# A nanobody against the helical face of a DUF305 protein

The surface we are looking at belongs to a DUF305 domain-containing protein from Alphaproteobacteria. It is mostly helical, with charged side chains scattered among hydrophobic ones, and our binder, a nanobody, covers it with its three CDR loops. Every structure and binding effect here is computed, and nothing has been measured.

Here is the target: MQNYRIDNLHPEISMKPALLAAFLLAPLPLLAQEADHSGHMMHGNESPATMAFMEANMKMHGAMEIEYTGDADIDFVRGMIAHHQGAIDMARVVLEHGDDPEVKKLAEEIIAAQESEIRWMTEWLEKNGG

And here is the starting nanobody: EVQLVESGGGLVQPGGSLRLSCAASGFAFKYFVMSWVRQAPGKGLEWVADIYYNPDEIYYVDSVKGRFTISRDNAKKSLYLQMNSLRAEDTAVYYCARTDVYGLALRKFDHRGQGTLVTVSS

Co-folded model of the target and the binder:
Amino acid sequence: MQNYRIDNLHPEISMKPALLAAFLLAPLPLLAQEADHSGHMMHGNESPATMAFMEANMKMHGAMEIEYTGDADIDFVRGMIAHHQGAIDMARVVLEHGDDPEVKKLAEEIIAAQESEIRWMTEWLEKNGG
Amino acid sequence: EVQLVESGGGLVQPGGSLRLSCAASGFAFKYFVMSWVRQAPGKGLEWVADIYYNPDEIYYVDSVKGRFTISRDNAKKSLYLQMNSLRAEDTAVYYCARTDVYGLALRKFDHRGQGTLVTVSS
């Protein structure tokens, strides 16, 4: 990972125009009536941590809806950037709301490693037309 | 509420130095990528430098390498830019920015401050 060379921050999406036909984040509408069907899908007590995890998941889900190019390398890298950001977002949630020092240490390690991987993946896309 | 407040801009002669500061509040500053971006008169925004959660991950635009140094103090929730050997082309409004790291191949930021003006003029 060498020089980070980007001339400016506009546009937010400098990837090819076909890359993100879908939008920013598209949080799914809440279907509250099905809250207790299987008893397993709904971990939603209303704690701030639970709400933050759900928000991080929704954000990641929307970001992973990329338009596939048919090039597996490009499509993998694009999807993995979104996936890694989701992991970082969840790590931040547990660092704010969690109490276990071992889990918090893991969360810090996740942030450090996945930031580095996102940088590598972003530079790879720039070099390879993705 | 996320807030970023820049300070330390001013008028300086070419070859001079300035140190910019950014006070952050309302978020867990330590765990975010922080950036300096700038906007010269009549131009778009230009990325200048990033500093990551991992302190070994620091990056600069080529035009400032060797002259500018980004740093952070996580205990004070503060971001800094030491600018040495200033040139006229460094004249710009400088913004402190919180970067969302999944900018889909490019950096993007979700918050910035109001900016601080740096003017380099003889």

Residues are numbered sequentially along each chain, not by an antibody scheme. Each variant is built on and compared with the best design so far, which we call the baseline.

## CDR3 and its surroundings

We begin with V101F. The binder's V101 rests against target I118 and makes a backbone hydrogen bond to Q85. The mutation is expected to enhance affinity, so it enters the baseline. Phenylalanine keeps both contacts while the binder shifts. Neighboring Y102 trades target I81 for M60 and a hydrogen bond to D89, and binder Y31 settles against target R92. The benefit may come from this repositioning.

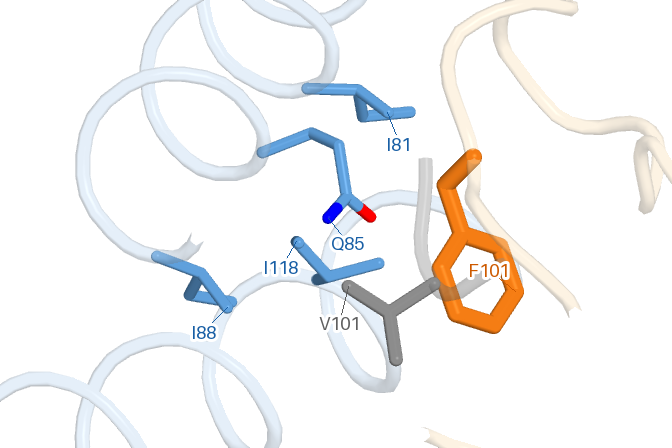
V101F beside target I81, Q85, I88 and I118, with the old side chain gray, the new one orange and the target's residues blue. In every panel, a dashed line is a polar contact in that particular model; some don't hold up in repeat predictions, and the text doesn't count them.

Next door, Y102L replaces the tyrosine that touches target K59, M60, A63 and Q85 and hydrogen-bonds to D89. This variant is expected to be a weaker binder. Leucine picks up A82 but loses M60 and D89, which suggests that the ring's reach and its hydroxyl are useful here.

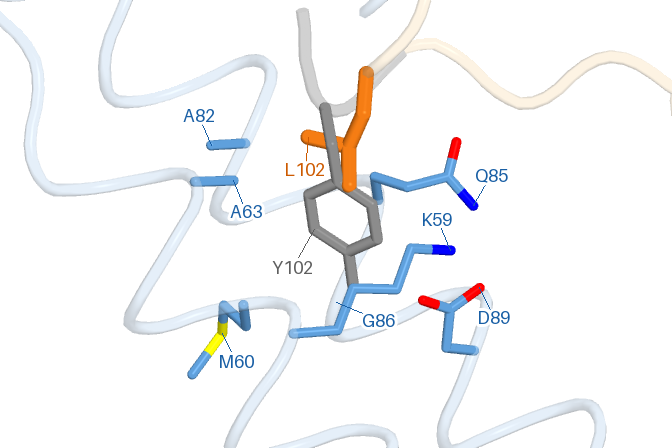
Y102L among target K59, M60, A63, A82, Q85 and D89.

D110Y changes an aspartate that only grazes target K59. It is expected to reduce affinity. The binder moves and the tyrosine finds no lasting partner, but the contacts offer no clear explanation.

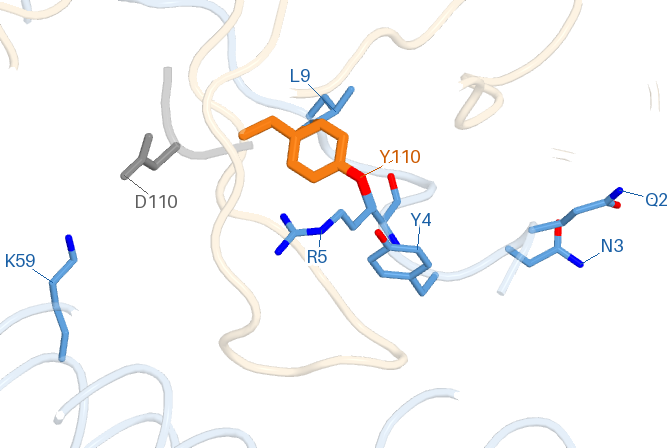
D110Y with target Y4, R5 and K59.

With L106P we alter a leucine that has no consistent contact with the target. Affinity is expected to stay about the same, and the baseline keeps leucine. In an adjusted pose, proline brushes target T122 and E126 and binder Y102 reaches target A82, apparently to little net effect.

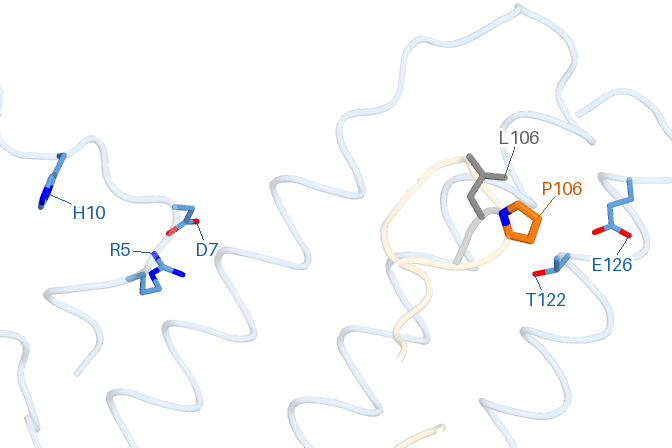
L106P near target T122 and E126.

## The aromatic residues and their neighbors

Over in CDR2, Y53M replaces a ring that lies on target I111 and A112, at a position with a backbone hydrogen bond to E115. The result is expected to be a weaker binder. Methionine keeps all these contacts, though the pose moves. Perhaps a flexible chain fits this patch less well than a flat ring.

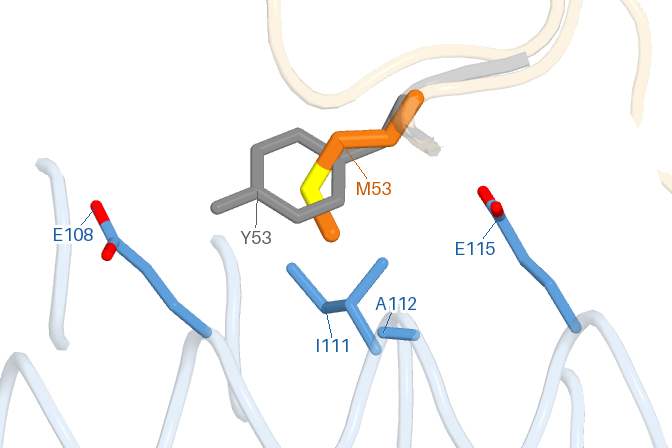
Y53M facing target E108, I111, A112 and E115.

In CDR1, F32Y adds a hydroxyl to a ring that leans on target R92. This is expected to enhance affinity, and we carry it forward. Y32 still leans on R92, while binder Y31 stops packing there. No new hydrogen bond appears, so the contacts leave the gain unexplained.

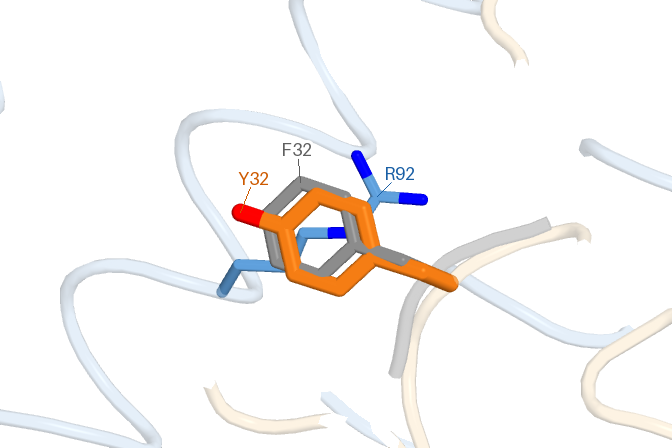
F32Y next to target R92.

Now consider Y31T + Y102I. Binder Y31 touches target L95, E108 and I111, with a hydrogen bond to E108 and a backbone one to R92. Binder Y102 sits between target K59, M60, A63, Q85 and D89. The pair is expected to reduce affinity sharply. No reliable pose emerges, plausibly because two well-connected rings go at once, though we cannot divide the blame.

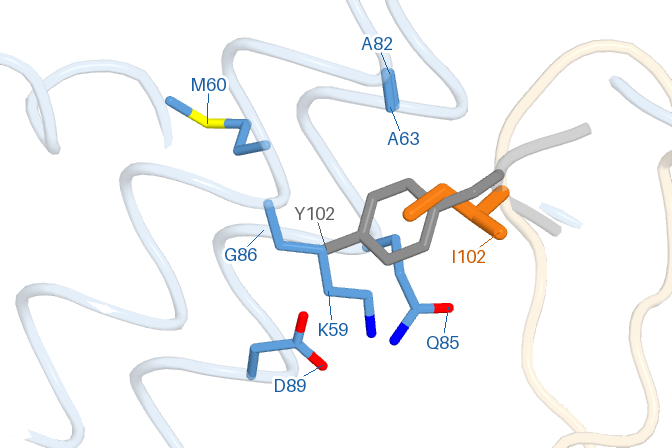
Y102I among target K59, M60, A63, Q85 and D89.

D100E lengthens a CDR3 side chain that rests on target Q85. The variant is expected to be a weaker binder. In a shifted pose, glutamate keeps Q85 and forms a salt bridge with K59, but it also approaches the target's acidic D89. That repulsion may outweigh the attraction.

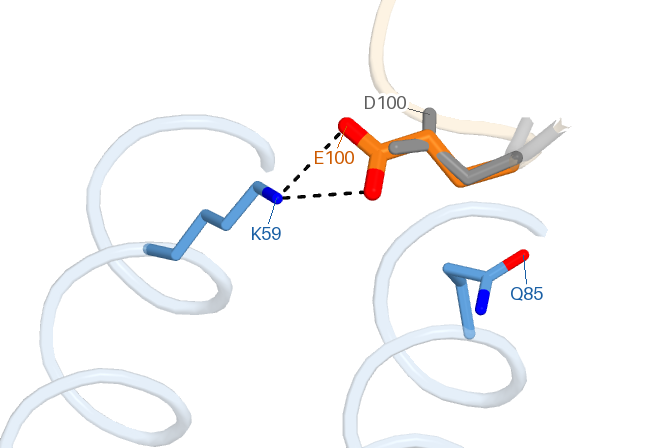
D100E with target K59 and Q85.

Y52R + Y102Q changes one tyrosine lying against target E115 and another spanning the site from K59 to D89. Together they are expected to reduce affinity greatly. The nanobody binds the model target in a different pose, with R52 just skimming target Y4 and E115, and Q102 skimming A63 and I81. Lost aromatic packing at either site could be responsible.

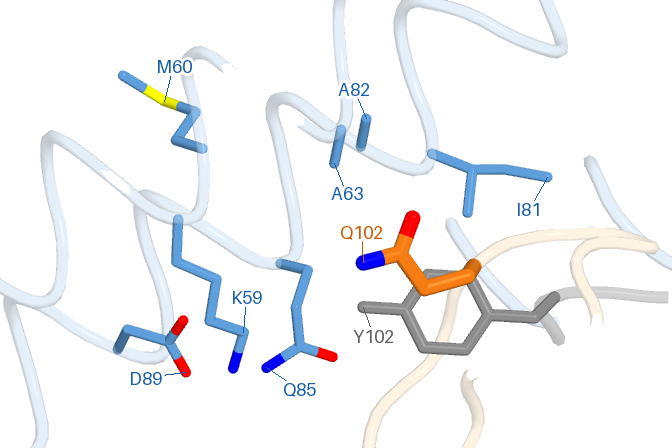
Y102Q with target K59, A63, I81, Q85 and D89.

## CDR1 and CDR2 along the helices

A28L + I58T changes two binder residues, neither in regular contact with the target. This variant is expected to be a stronger binder, and both mutations join the baseline. L28 now reaches target E96, and binder V33 meets target E115, while T58 still has no steady partner. The wider footprint may help, but neither mutation is tested alone.

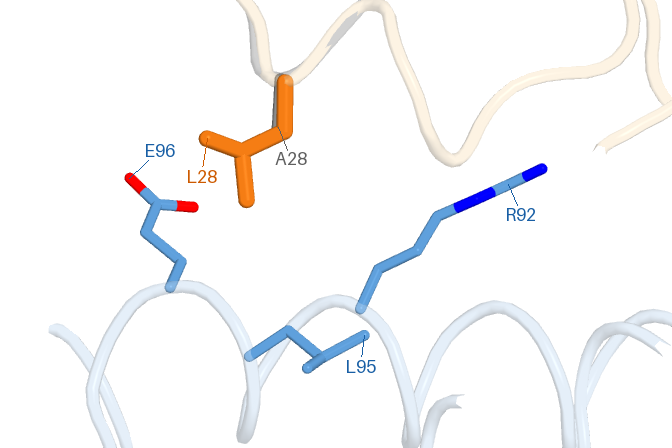
A28L near target R92, L95 and E96.

Y53T shrinks the ring that now covers target E108, I111 and A112 beside its backbone bond to E115. It is expected to reduce affinity. As the binder shifts, threonine keeps I111 and the backbone bond and adds packing and a hydrogen bond with E115, but it loses E108 and A112. As with methionine, the ring's broad face seems hard to replace.

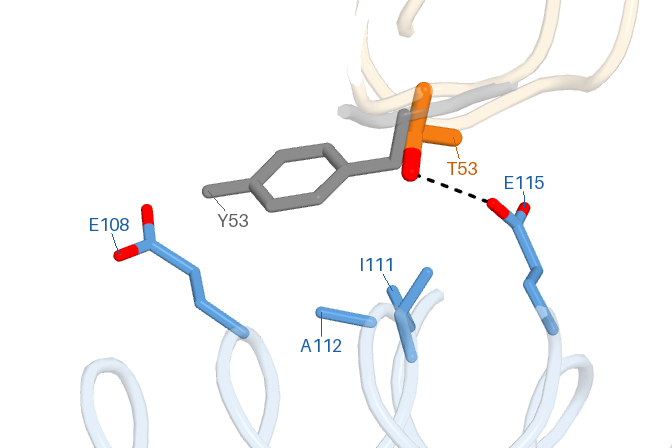
Y53T facing target E108, I111, A112 and E115.

Y31H puts a different ring in place of the tyrosine that engages target R92, L95, E108 and I111. The variant is expected to be a much weaker binder, and it cannot be placed on the target with confidence. Histidine is shorter and more polar, so it probably cannot both cover L95 and I111 and reach E108.

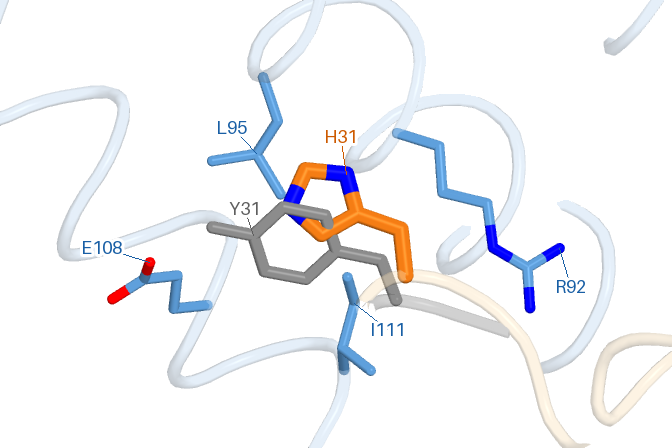
Y31H laid onto the earlier design's pose, with target R92, L95, E108 and I111.

In Y52F + Y53T, the first tyrosine touches target E115 and R119, and the second lies across E108, I111 and A112. The combination is expected to reduce affinity. The pose moves, F52 keeps its partners, and T53 makes the same contacts as in the single mutant. Since Y53T alone is unfavorable, we learn little about the hydroxyl of Y52.

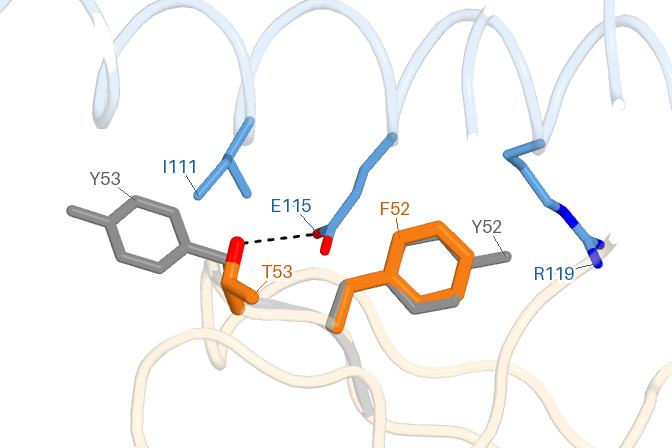
Y52F + Y53T with target I111, E115 and R119, the old binder laid onto the new pose.

## Across the three loops

Y53H + Y102K replaces the ring on target I111 and A112 along with the ring bonded to D89. We get what is expected to be a far weaker binder, with no dependable pose. Lysine may be unwelcome near target K59, but its effect cannot be separated from the histidine's.

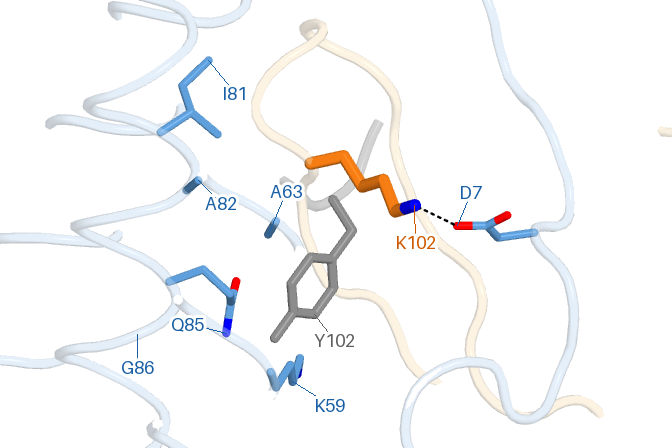
Y102K with target K59, A63, I81, A82 and Q85.

Y52M + Y59V swaps two CDR2 tyrosines, the first touching target E115 and R119 and the second R119. This is expected to reduce affinity. Both replacements keep those partners, but the binder shifts. Its E57 and L106 gain target S116 and T122, and its R107 leaves target R119 for a salt bridge with E126. Meanwhile its L104 and A105 lose target I66 and L125. The new contacts may not repay the lost hydrophobic packing.

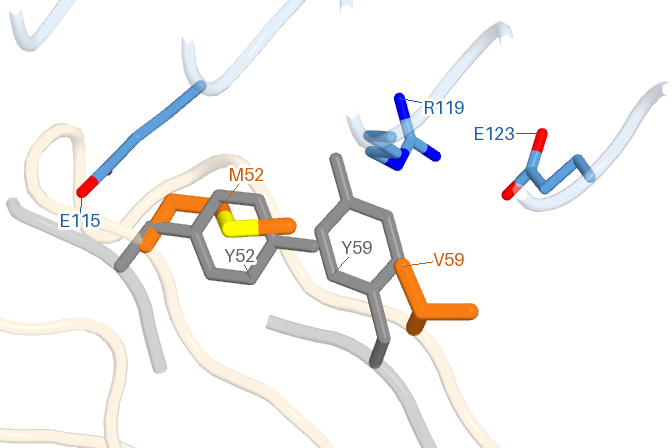
Y52M + Y59V beside target E115, R119 and E123.

L104D puts an acid where leucine nestles against target I66 and R78. The mutation is expected to reduce affinity severely, and the pose becomes uncertain. Although arginine could pair with aspartate, this site seems to prefer a nonpolar side chain, and burying a charge is generally costly.

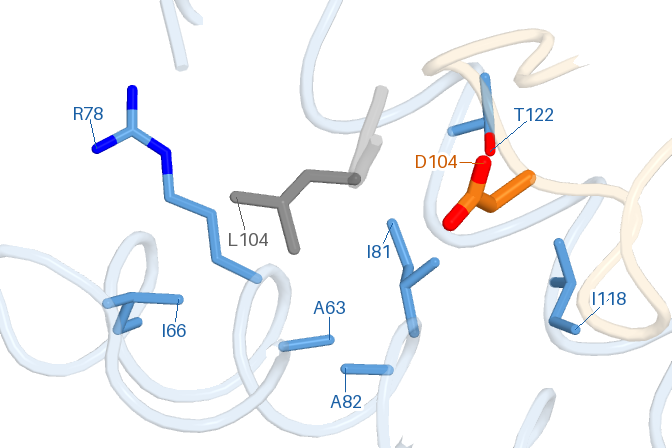
L104D laid onto the earlier design's pose, with target I66, R78, I81 and I118.

Y31E + Y32D replaces two rings that both engage target R92, with Y31 also reaching L95, E108 and I111. This variant is expected to be a much weaker binder. Without a trustworthy pose, we can only infer that lost packing, and perhaps repulsion from E108, outweighs any attraction to R92.

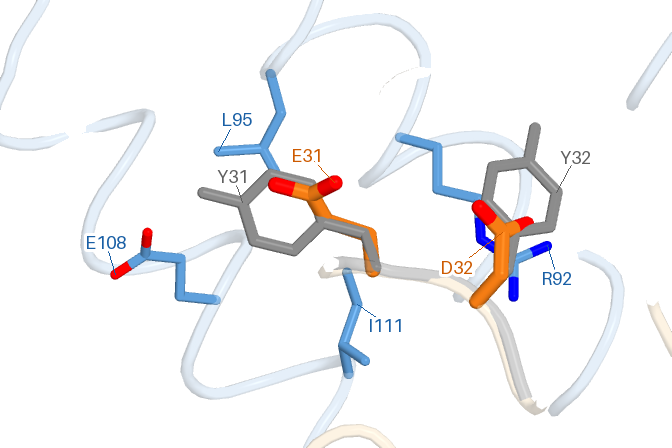
Y31E + Y32D laid onto the earlier design's pose, with target R92, L95, E108 and I111.

## The whole interface

The best design carries A28L + F32Y + I58T + V101F. Its modelled interface is confident, and it is expected to be a far stronger binder than the starting nanobody.

Its sequence is: EVQLVESGGGLVQPGGSLRLSCAASGFLFKYYVMSWVRQAPGKGLEWVADIYYNPDETYYVDSVKGRFTISRDNAKKSLYLQMNSLRAEDTAVYYCARTDFYGLALRKFDHRGQGTLVTVSS

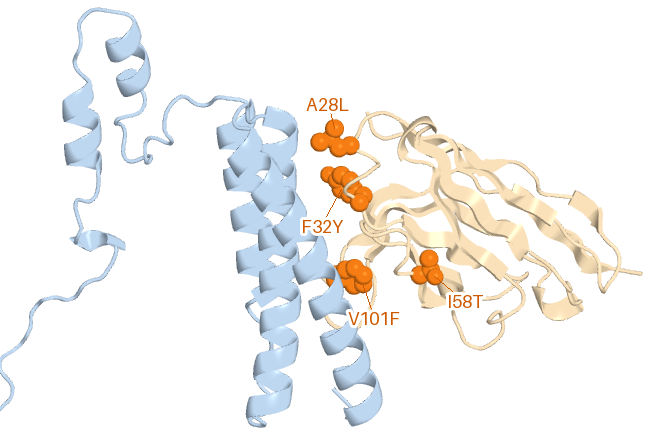
The final complex, with the target pale blue, the binder pale orange and the side chains that differ from the start as orange spheres.

So what does this target want? The predictions favor tyrosines that combine packing with a hydrogen bond to an acid: binder Y31 on target L95, I111 and E108, and binder Y102 between target K59, M60, Q85 and D89. They also favor rings at binder positions 32, 53 and 101, with tyrosine against target R92, tyrosine over I111 and A112, and phenylalanine on I118. Hydrophobic L104 suits target I66 and R78, and the short D100 suits the space near K59. Support for binder L28, T58, Y52 and Y59 comes only from paired mutations.

The predictions disfavor trading the interface tyrosines for smaller or more flexible side chains, placing an acid at binder position 104, or extending one toward target D89. Here, a new salt bridge or hydrogen bond does not by itself mean higher predicted affinity.